Client: The target is an ArsR/SmtB family transcription factor from Micromonosporaceae: MAESDRSATNEPIDTAAAVLQALASPIRLRIVLDVIDQEATAGELAERLGVGYTTLAKHLRHLRVAGLVRRRRSANHVRYVATPSAVLLVRAIFVTTGPDGEHGTQVRGALPRH

The starting nanobody, numbered sequentially along its chain, is: QVQLVESGGGLVQAGGSLRLSCAVSGRIPGASPKGWFRQAPGKEREFVATILVLFDSTLYADSVKGRFTISRDTAKNMVFLQMNSLKIEDTALYYCAVSLNLSPSGPERPENYDYWGQGTQVTVSS

Here is the predicted structure of the unmutated complex.
């Protein structure tokens, strides 16, 4: 009895791992960061990030399935925006990698000026 | 191309109000901090207010707390500065600025901002 019931106990962990896997990509992180506090079409994102449309569409699907971006229909366009969950996760990541974090991948210490 | 375009400056009597706008465009992440600085003639550029977008938090210079409010419109990618109870010492050229560092340790420091607008003049008269 019950051995087949292990999937129900592990389902939240598998979901969490899939969410983390969706963010474990520089391009997917850039997509999320782009659409925090602004909406974008897939075309606008492809242009801004300098990637091909087909490649971008695959990343958007990955993020959407993981609940990290949502689609919003507007008359003639589908626009993407970061979900509240994506914002919380990315916020936590950048706290750990910022100037007070341990990783030292700082962009601010020697940032170019005009 | 990154562009920051300020507007809404002008001449106003002390005690009056103005609302500054900054249109932000180009290859800038939506999560980038966005702020306002000002420079009066003969003085150094001074911090006014910033939004740490990723953290949904704001920081104000002590001299403007309670009188100025920074806000944003995500659909239009705009940043605003509502300035109430204006004083003669608020007279300055007001700049919009954006930082590419999403979590700057010194968000009040101009050297932490990577892009700047040309500024909009605010003149407060007695």
């Amino acid at each position: 009895m019950a051995e087949s019931d292990r999937s129900a106990t592990n389902e939240p962990i598998d979901t969490a791992a899939a969410v983390l896997q969706a963010l474990a990509s520089p391009i997917r992180l850039r997509i999320v960061l782009d659409v925090i506090d602004q909406e974008a079409t897939a075309g606008e994102l492809a242009e801004r990030l300098g990637v091909g449309y087909t490649t971008l569409a695959k990343h958007l699907r990955h993020l959407r399935v993981a609940g990290l971006v949502r689609r919003r229909r507007s008359a003639n366009h589908v626009r993407y925006v970061a979900t509240p969950s994506a914002v919380l996760l990315v916020r936590a990541i950048f706290v750990t990698t910022g100037p007070d974090g341990e990783h030292g991948t700082q962009v601010r210490g020697a940032l170019p000026r005009h | 191309q990154v562009q920051l375009v300020e507007s809404g400056g002008g001449l106003v009597q002390a005690g009056g109000s103005l609302r500054l706008s900054c249109a932000v465009s180009g290859r800038i992440p939506g999560a980038s901090p966005k702020g306002w600085f000002r420079q009066a003639p003969g003085k150094e550029r001074e911090f006014v207010a910033t939004i740490l977008v990723l953290f949904d938090s704001t920081l104000y210079a002590d001299s403007v707390k309670g009188r100025f409010t920074i806000s944003r419109d995500t659909a239009k990618n705009m940043v605003f500065l509502q300035m109430n109870s204006l004083k003669i010492e608020d007279t300055a050229l007001y700049y919009c600025a954006v930082s590419l560092n999403l979590s700057p340790s010194g968000p009040e420091r101009p050297e932490n901002y990577d892009y700047w607008g040309q500024g909009t003049q605010v003149t407060v008269s007695s």

Consultant: Every structure and every effect on binding here is a computed prediction, not a measurement.

Client: What does S105L do in the first round?

Consultant: Binder S105, in CDR3, has no stable contact with the target. Predicted affinity is essentially unchanged, so the starting design remains the incumbent. Leucine only grazes target P99 and D100, probably burying too little surface to matter, while the binder shifts and trades a few contacts elsewhere.

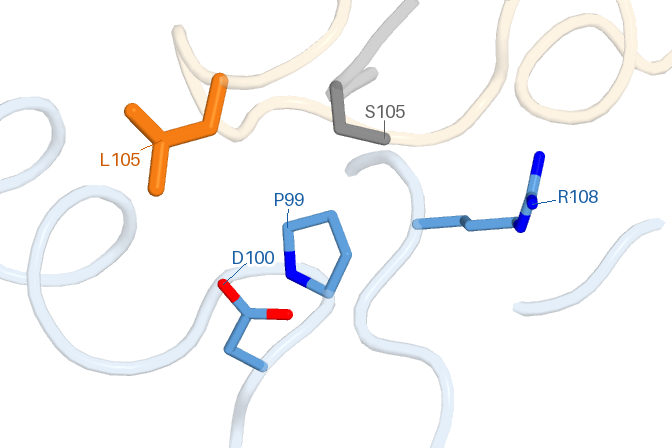
S105L near target P99 and D100, with the old side chain gray, the new one orange and target residues blue. The close-ups each come from a single predicted structure, whose polar contacts are dashed; the text counts only contacts that most of the models share.

Client: How about L54W, in CDR2?

Consultant: L54 nestles against target V90, R91 and F94, and its backbone hydrogen-bonds to R91. The variant is a far poorer predicted binder and is dropped. No reliable pose emerges; tryptophan may be too large for this hydrophobic patch.

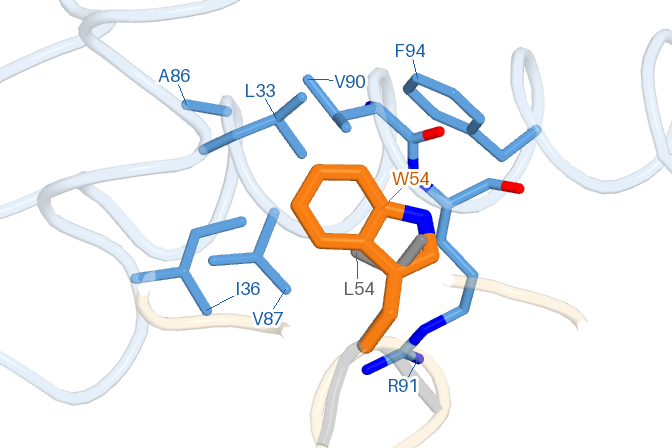
L54W laid onto the earlier pose, among target V90, R91 and F94.

Client: And G30F/F55R?

Consultant: G30, in CDR1, makes backbone hydrogen bonds with target L33 and D34, while F55, in CDR2, rests on target R91 and V95. Predicted affinity falls, and the incumbent stays. The pose becomes uncertain. A positive charge beside R91 could be unwelcome, but either substitution might be responsible.

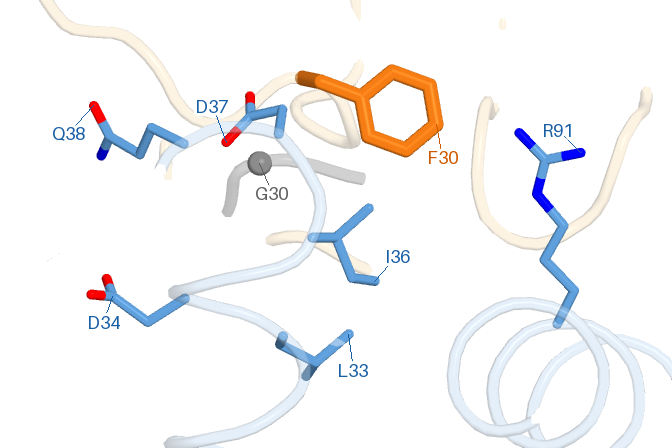
G30F beside target L33, D34 and Q38.

Client: What comes of F55W/N112E?

Consultant: This replaces the same ring on target R91 and V95, plus a CDR3 residue with no lasting contact. Predicted affinity holds about level, so neither is kept. In a shifted pose, W55 lies on V95 alone and E112 remains unengaged. Position 55 seems to tolerate a larger aromatic.

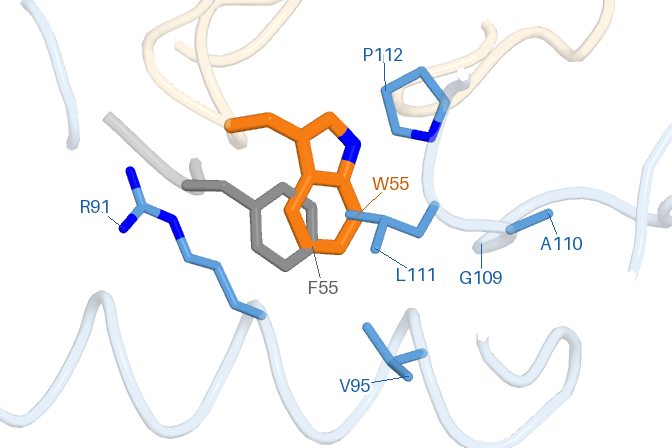
F55W with target R91 and V95.

Client: What if the substitution is F55E?

Consultant: An acid now replaces the ring covering target R91 and V95. It gives a poorer predicted binder and is discarded. There is no dependable pose, which suggests that a possible salt bridge to R91 cannot make up for the lost nonpolar packing.

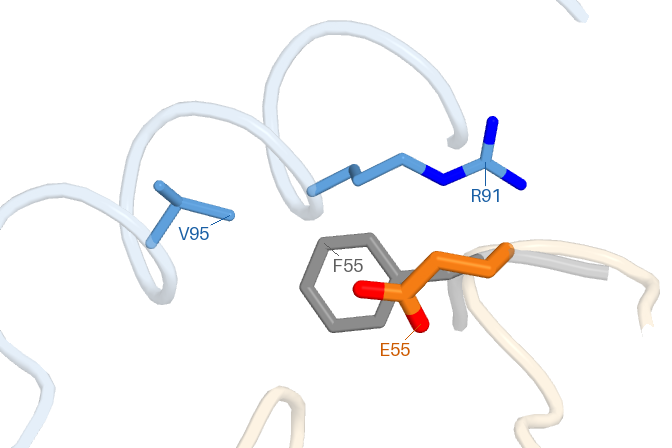
F55E near target R91 and V95.

Client: How does L100F/L102R fare?

Consultant: In CDR3, L100 just brushes target V107, and L102 sits against target L33 and F94. Predicted affinity hardly moves, leaving the incumbent in place. The binder repositions, with F100 leaning on target R48 and R102 finding no steady partner. A gain may be offsetting a loss.

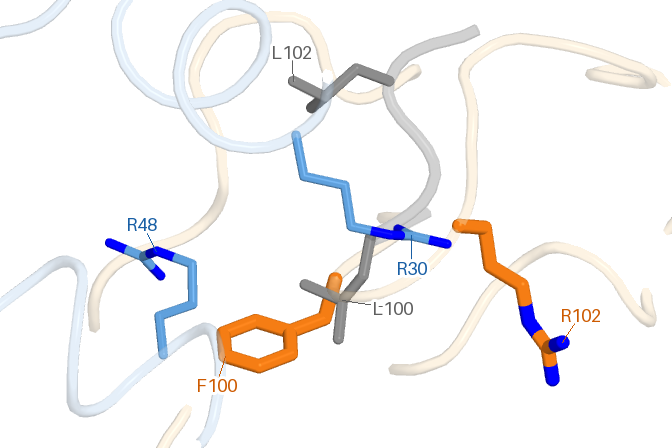
L100F/L102R near target R30 and R48, with the old binder laid onto the new pose.

Client: What about A31V/L54R?

Consultant: A31, in CDR1, touches target I36 and shares a backbone hydrogen bond with L33. L54 occupies the target's V90, R91 and F94 patch. Predicted affinity falls steeply, and the pair is rejected. No convincing pose remains. Burying a charge at 54 is plausibly costly, though the bulkier valine could also contribute.

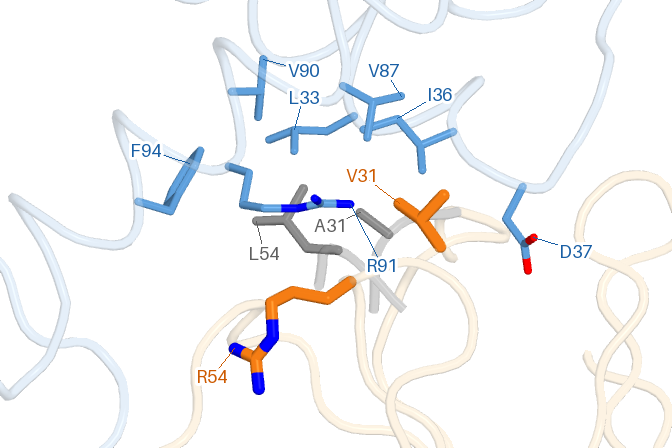
A31V/L54R laid onto the earlier pose, near target L33, I36, V90 and F94.

Client: What happens with P29F?

Consultant: P29, in CDR1, contacts only target L33. Predicted affinity rises, and this becomes the incumbent. With the pose adjusted, F29 spreads across the target's R30, L33 and D34. The larger ring probably helps by covering more of that helix.

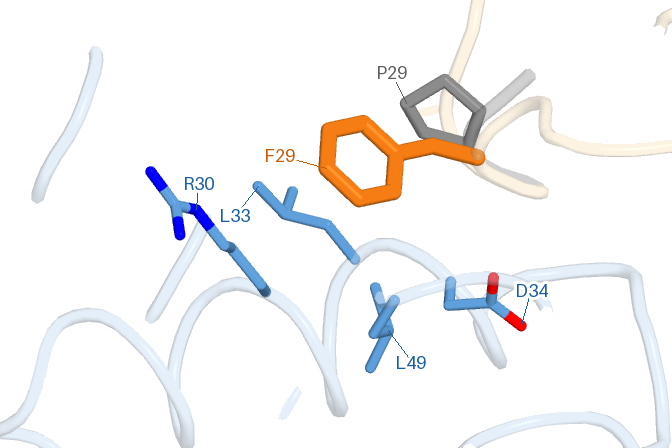
P29F with target R30, L33 and D34.

Client: And swapping charges with E108R/R109D?

Consultant: Neither CDR3 residue has a persistent contact with the target. The result is a poorer predicted binder, so the P29F design stands. The replacements make no steady contact either, and the interface offers no explanation.

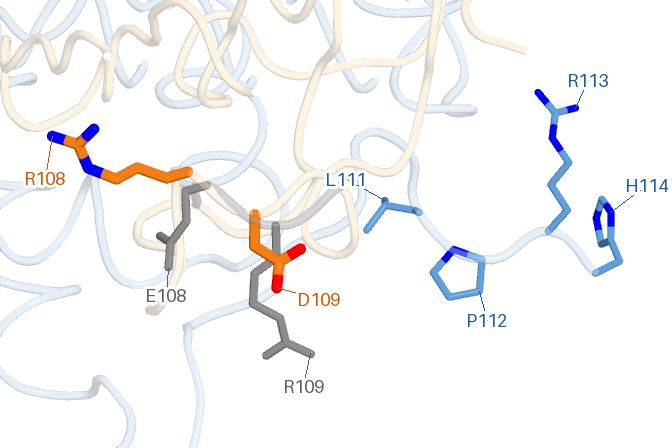
E108R/R109D with target L111, P112, R113 and H114.

Client: Where does D56F lead?

Consultant: D56, in CDR2, only skims target R91. Predicted affinity drops sharply, and the substitution is not kept. The model finds no trustworthy pose. So light a contact hardly explains this, although the aspartate may complement R91's charge or support its own loop.

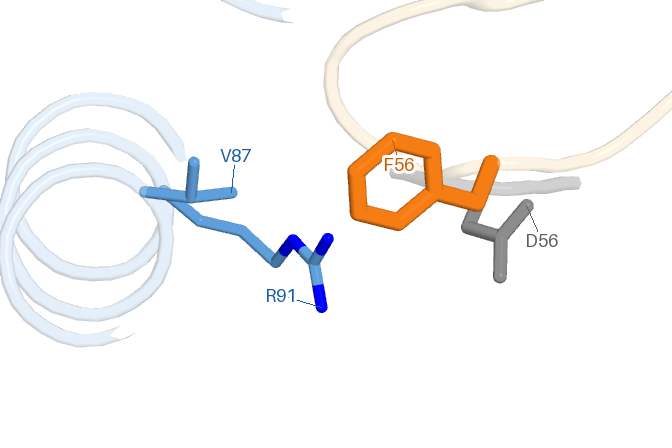
D56F near target V87 and R91.

Client: What is the effect of N101G?

Consultant: N101, in CDR3, makes no regular contact with the target. Predicted affinity falls, so asparagine stays. The pose moves and glycine is equally unengaged. Contacts do not account for the loss, but glycine might loosen the loop.

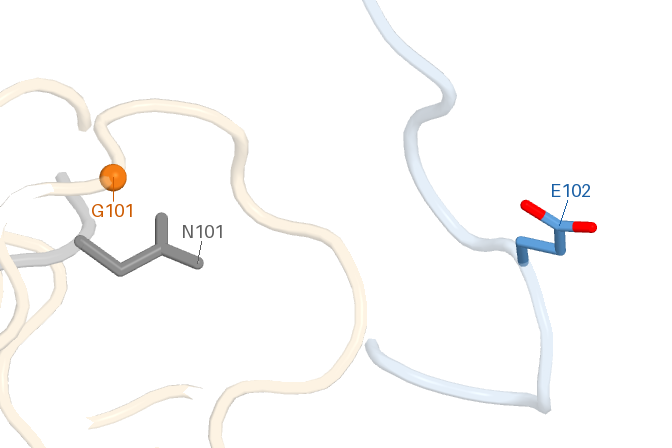
N101G with target E102.

Client: How does R27L/G30R compare?

Consultant: In the incumbent's CDR1, R27 lies against target R48, and G30 bonds through its backbone to target L33 and D34. This is a better predicted binder and takes over as incumbent. Binder R30 forms a salt bridge with target D34, hydrogen-bonds to the backbone of D34 and Q38, and packs against Q38 and R48, despite the latter's like charge. L27 makes only glancing contacts. The pose shifts, bringing framework T74 and A75 onto target Q38, while binder A31 loses contacts. The new arginine looks useful, but this round cannot separate the two substitutions.

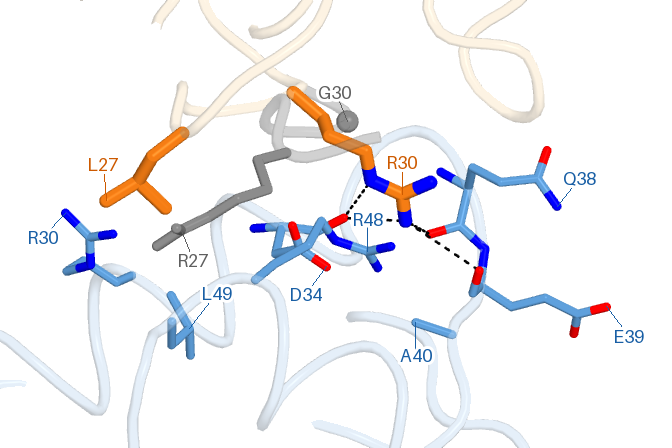
R27L/G30R with target D34, Q38 and R48.

Client: What does F55R do on its own?

Consultant: F55 still covers target R91 and V95. Predicted affinity falls a long way, and the incumbent is unchanged. No credible pose is found. With both an acid and a base faring badly here, the site appears to favor an uncharged ring.

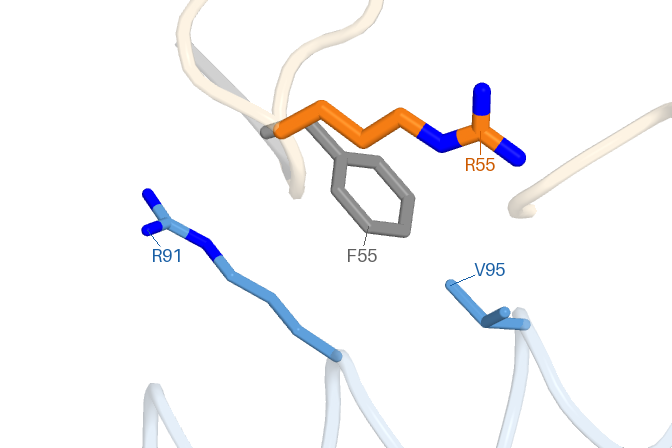
F55R laid onto the earlier pose, beside target R91 and V95.

Client: And R30N?

Consultant: Binder R30 pairs with target D34 and reaches Q38 and R48. Asparagine makes a much poorer predicted binder, so arginine is retained. The pose is no longer well defined. A shorter, neutral side chain presumably cannot reproduce that network, even though it can donate hydrogen bonds.

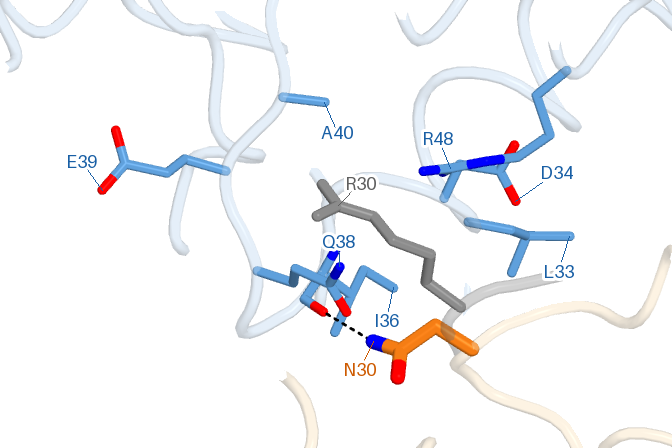
R30N near target D34, Q38 and R48.

Client: How does L102I turn out?

Consultant: L102 packs against target L33 and F94. Predicted affinity falls heavily, and the substitution is set aside. Isoleucine touches the same two residues, but the pose shifts: binder F29 leaves target L33 and binder P104 leaves target V95, while binder S105 gains target P99. Branching next to the backbone may disturb how the loop sits.

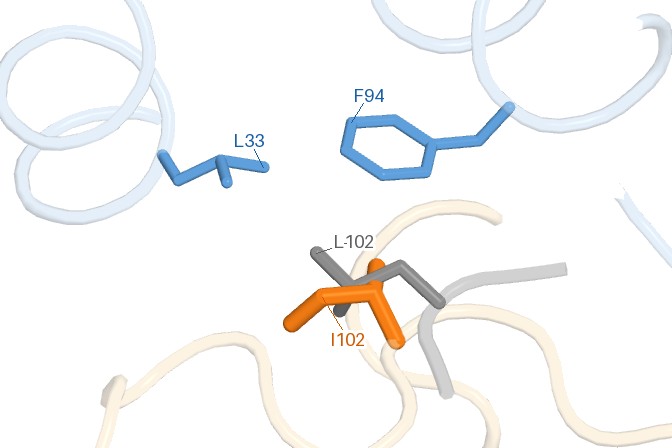
L102I with target L33 and F94.

Client: What about L102P?

Consultant: It replaces that same leucine on target L33 and F94. Here predicted affinity rises, giving a new incumbent. Proline keeps both contacts, and CDR1 engages more closely: F29 regains target D34, and binder R30 and A31 add backbone hydrogen bonds to target D34 and L33. Binder P104 loses target V95 here too, so that loss alone is unlikely to explain the isoleucine result. Proline's compact, rigid ring may seat the loops better.

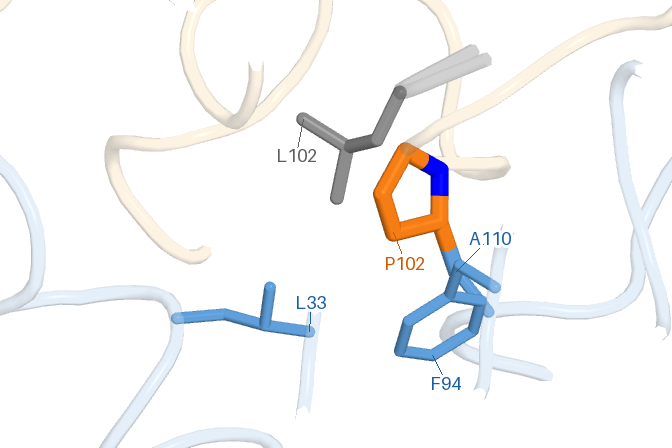
L102P with target L33 and F94.

Client: What follows from F55Y/S103N?

Consultant: F55 lies on target R91 and V95, and S103, in CDR3, touches target F94. The pair yields a better predicted binder and becomes the incumbent. Both keep their packing and add hydrogen bonds to the target's backbone, Y55 at R91 and V95, and N103 at F94. Binder V53 slips off target D37. Adding polar bonds while preserving packing probably helps, though neither substitution can be credited alone.

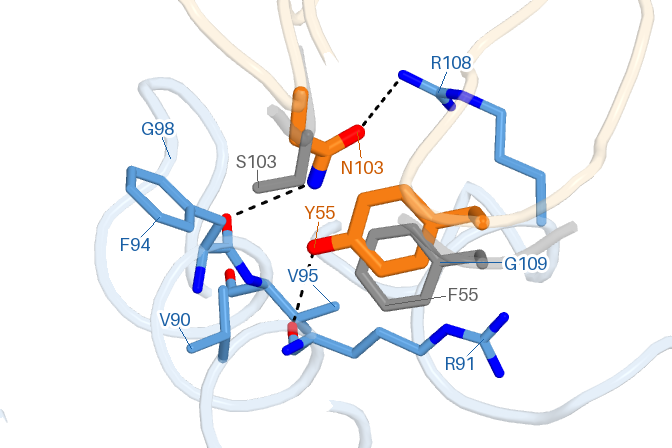
F55Y/S103N with target R91, F94 and V95.

Client: And R30G/Y55F?

Consultant: Binder R30 bridges to target D34 and bonds to the backbone of D34, Q38 and E39; Y55 packs on and bonds to target R91 and V95. Restoring both starting residues makes predicted affinity plunge, so the incumbent stays. G30 makes only backbone bonds with target L33 and D34, and F55 only packs. In the shifted pose, binder L54 loses target L33 and I36, and binder I28 loses its bond to target R48, although a few earlier contacts return. The missing side-chain bonds are a likely cause, in unknown proportions.

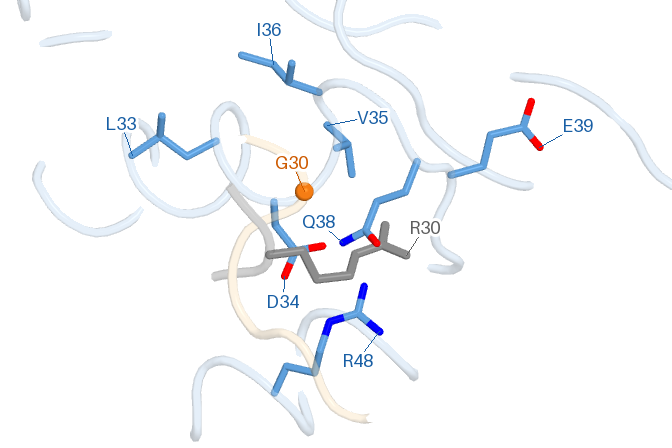
R30G near target L33, D34, Q38 and E39.

Client: Which design is best overall?

Consultant: The one carrying R27L/P29F/G30R/F55Y/L102P/S103N. It is a far better predicted binder than the start, with a confidently modelled interface: QVQLVESGGGLVQAGGSLRLSCAVSGLIFRASPKGWFRQAPGKEREFVATILVLYDSTLYADSVKGRFTISRDTAKNMVFLQMNSLKIEDTALYYCAVSLNPNPSGPERPENYDYWGQGTQVTVSS

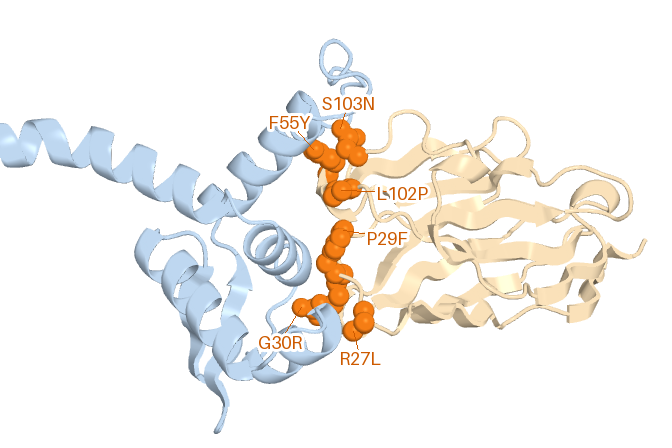
The final complex, with the target pale blue, the binder pale orange and side chains that differ from the start as orange spheres.

Client: So what does this target want from a binder?

Consultant: The predictions favor covering its hydrophobic surface at L33, V90, F94 and V95 with well-fitted side chains: phenylalanine at binder position 29, leucine at 54, an aromatic at 55 and proline at 102. Around that core they favor polar partners. Arginine at 30 engages target D34 and the nearby backbone, Y55 and N103 bond to the backbone around target F94, and framework R72 and T74 meet target D37.

They disfavor tryptophan at 54, and probably arginine too, along with either charge at 55, asparagine at 30 and isoleucine at 102. They also favor leaving binder D56, N101 and the E108/R109 pair alone, since replacing them lowers predicted affinity even though they have little or no direct contact with the target.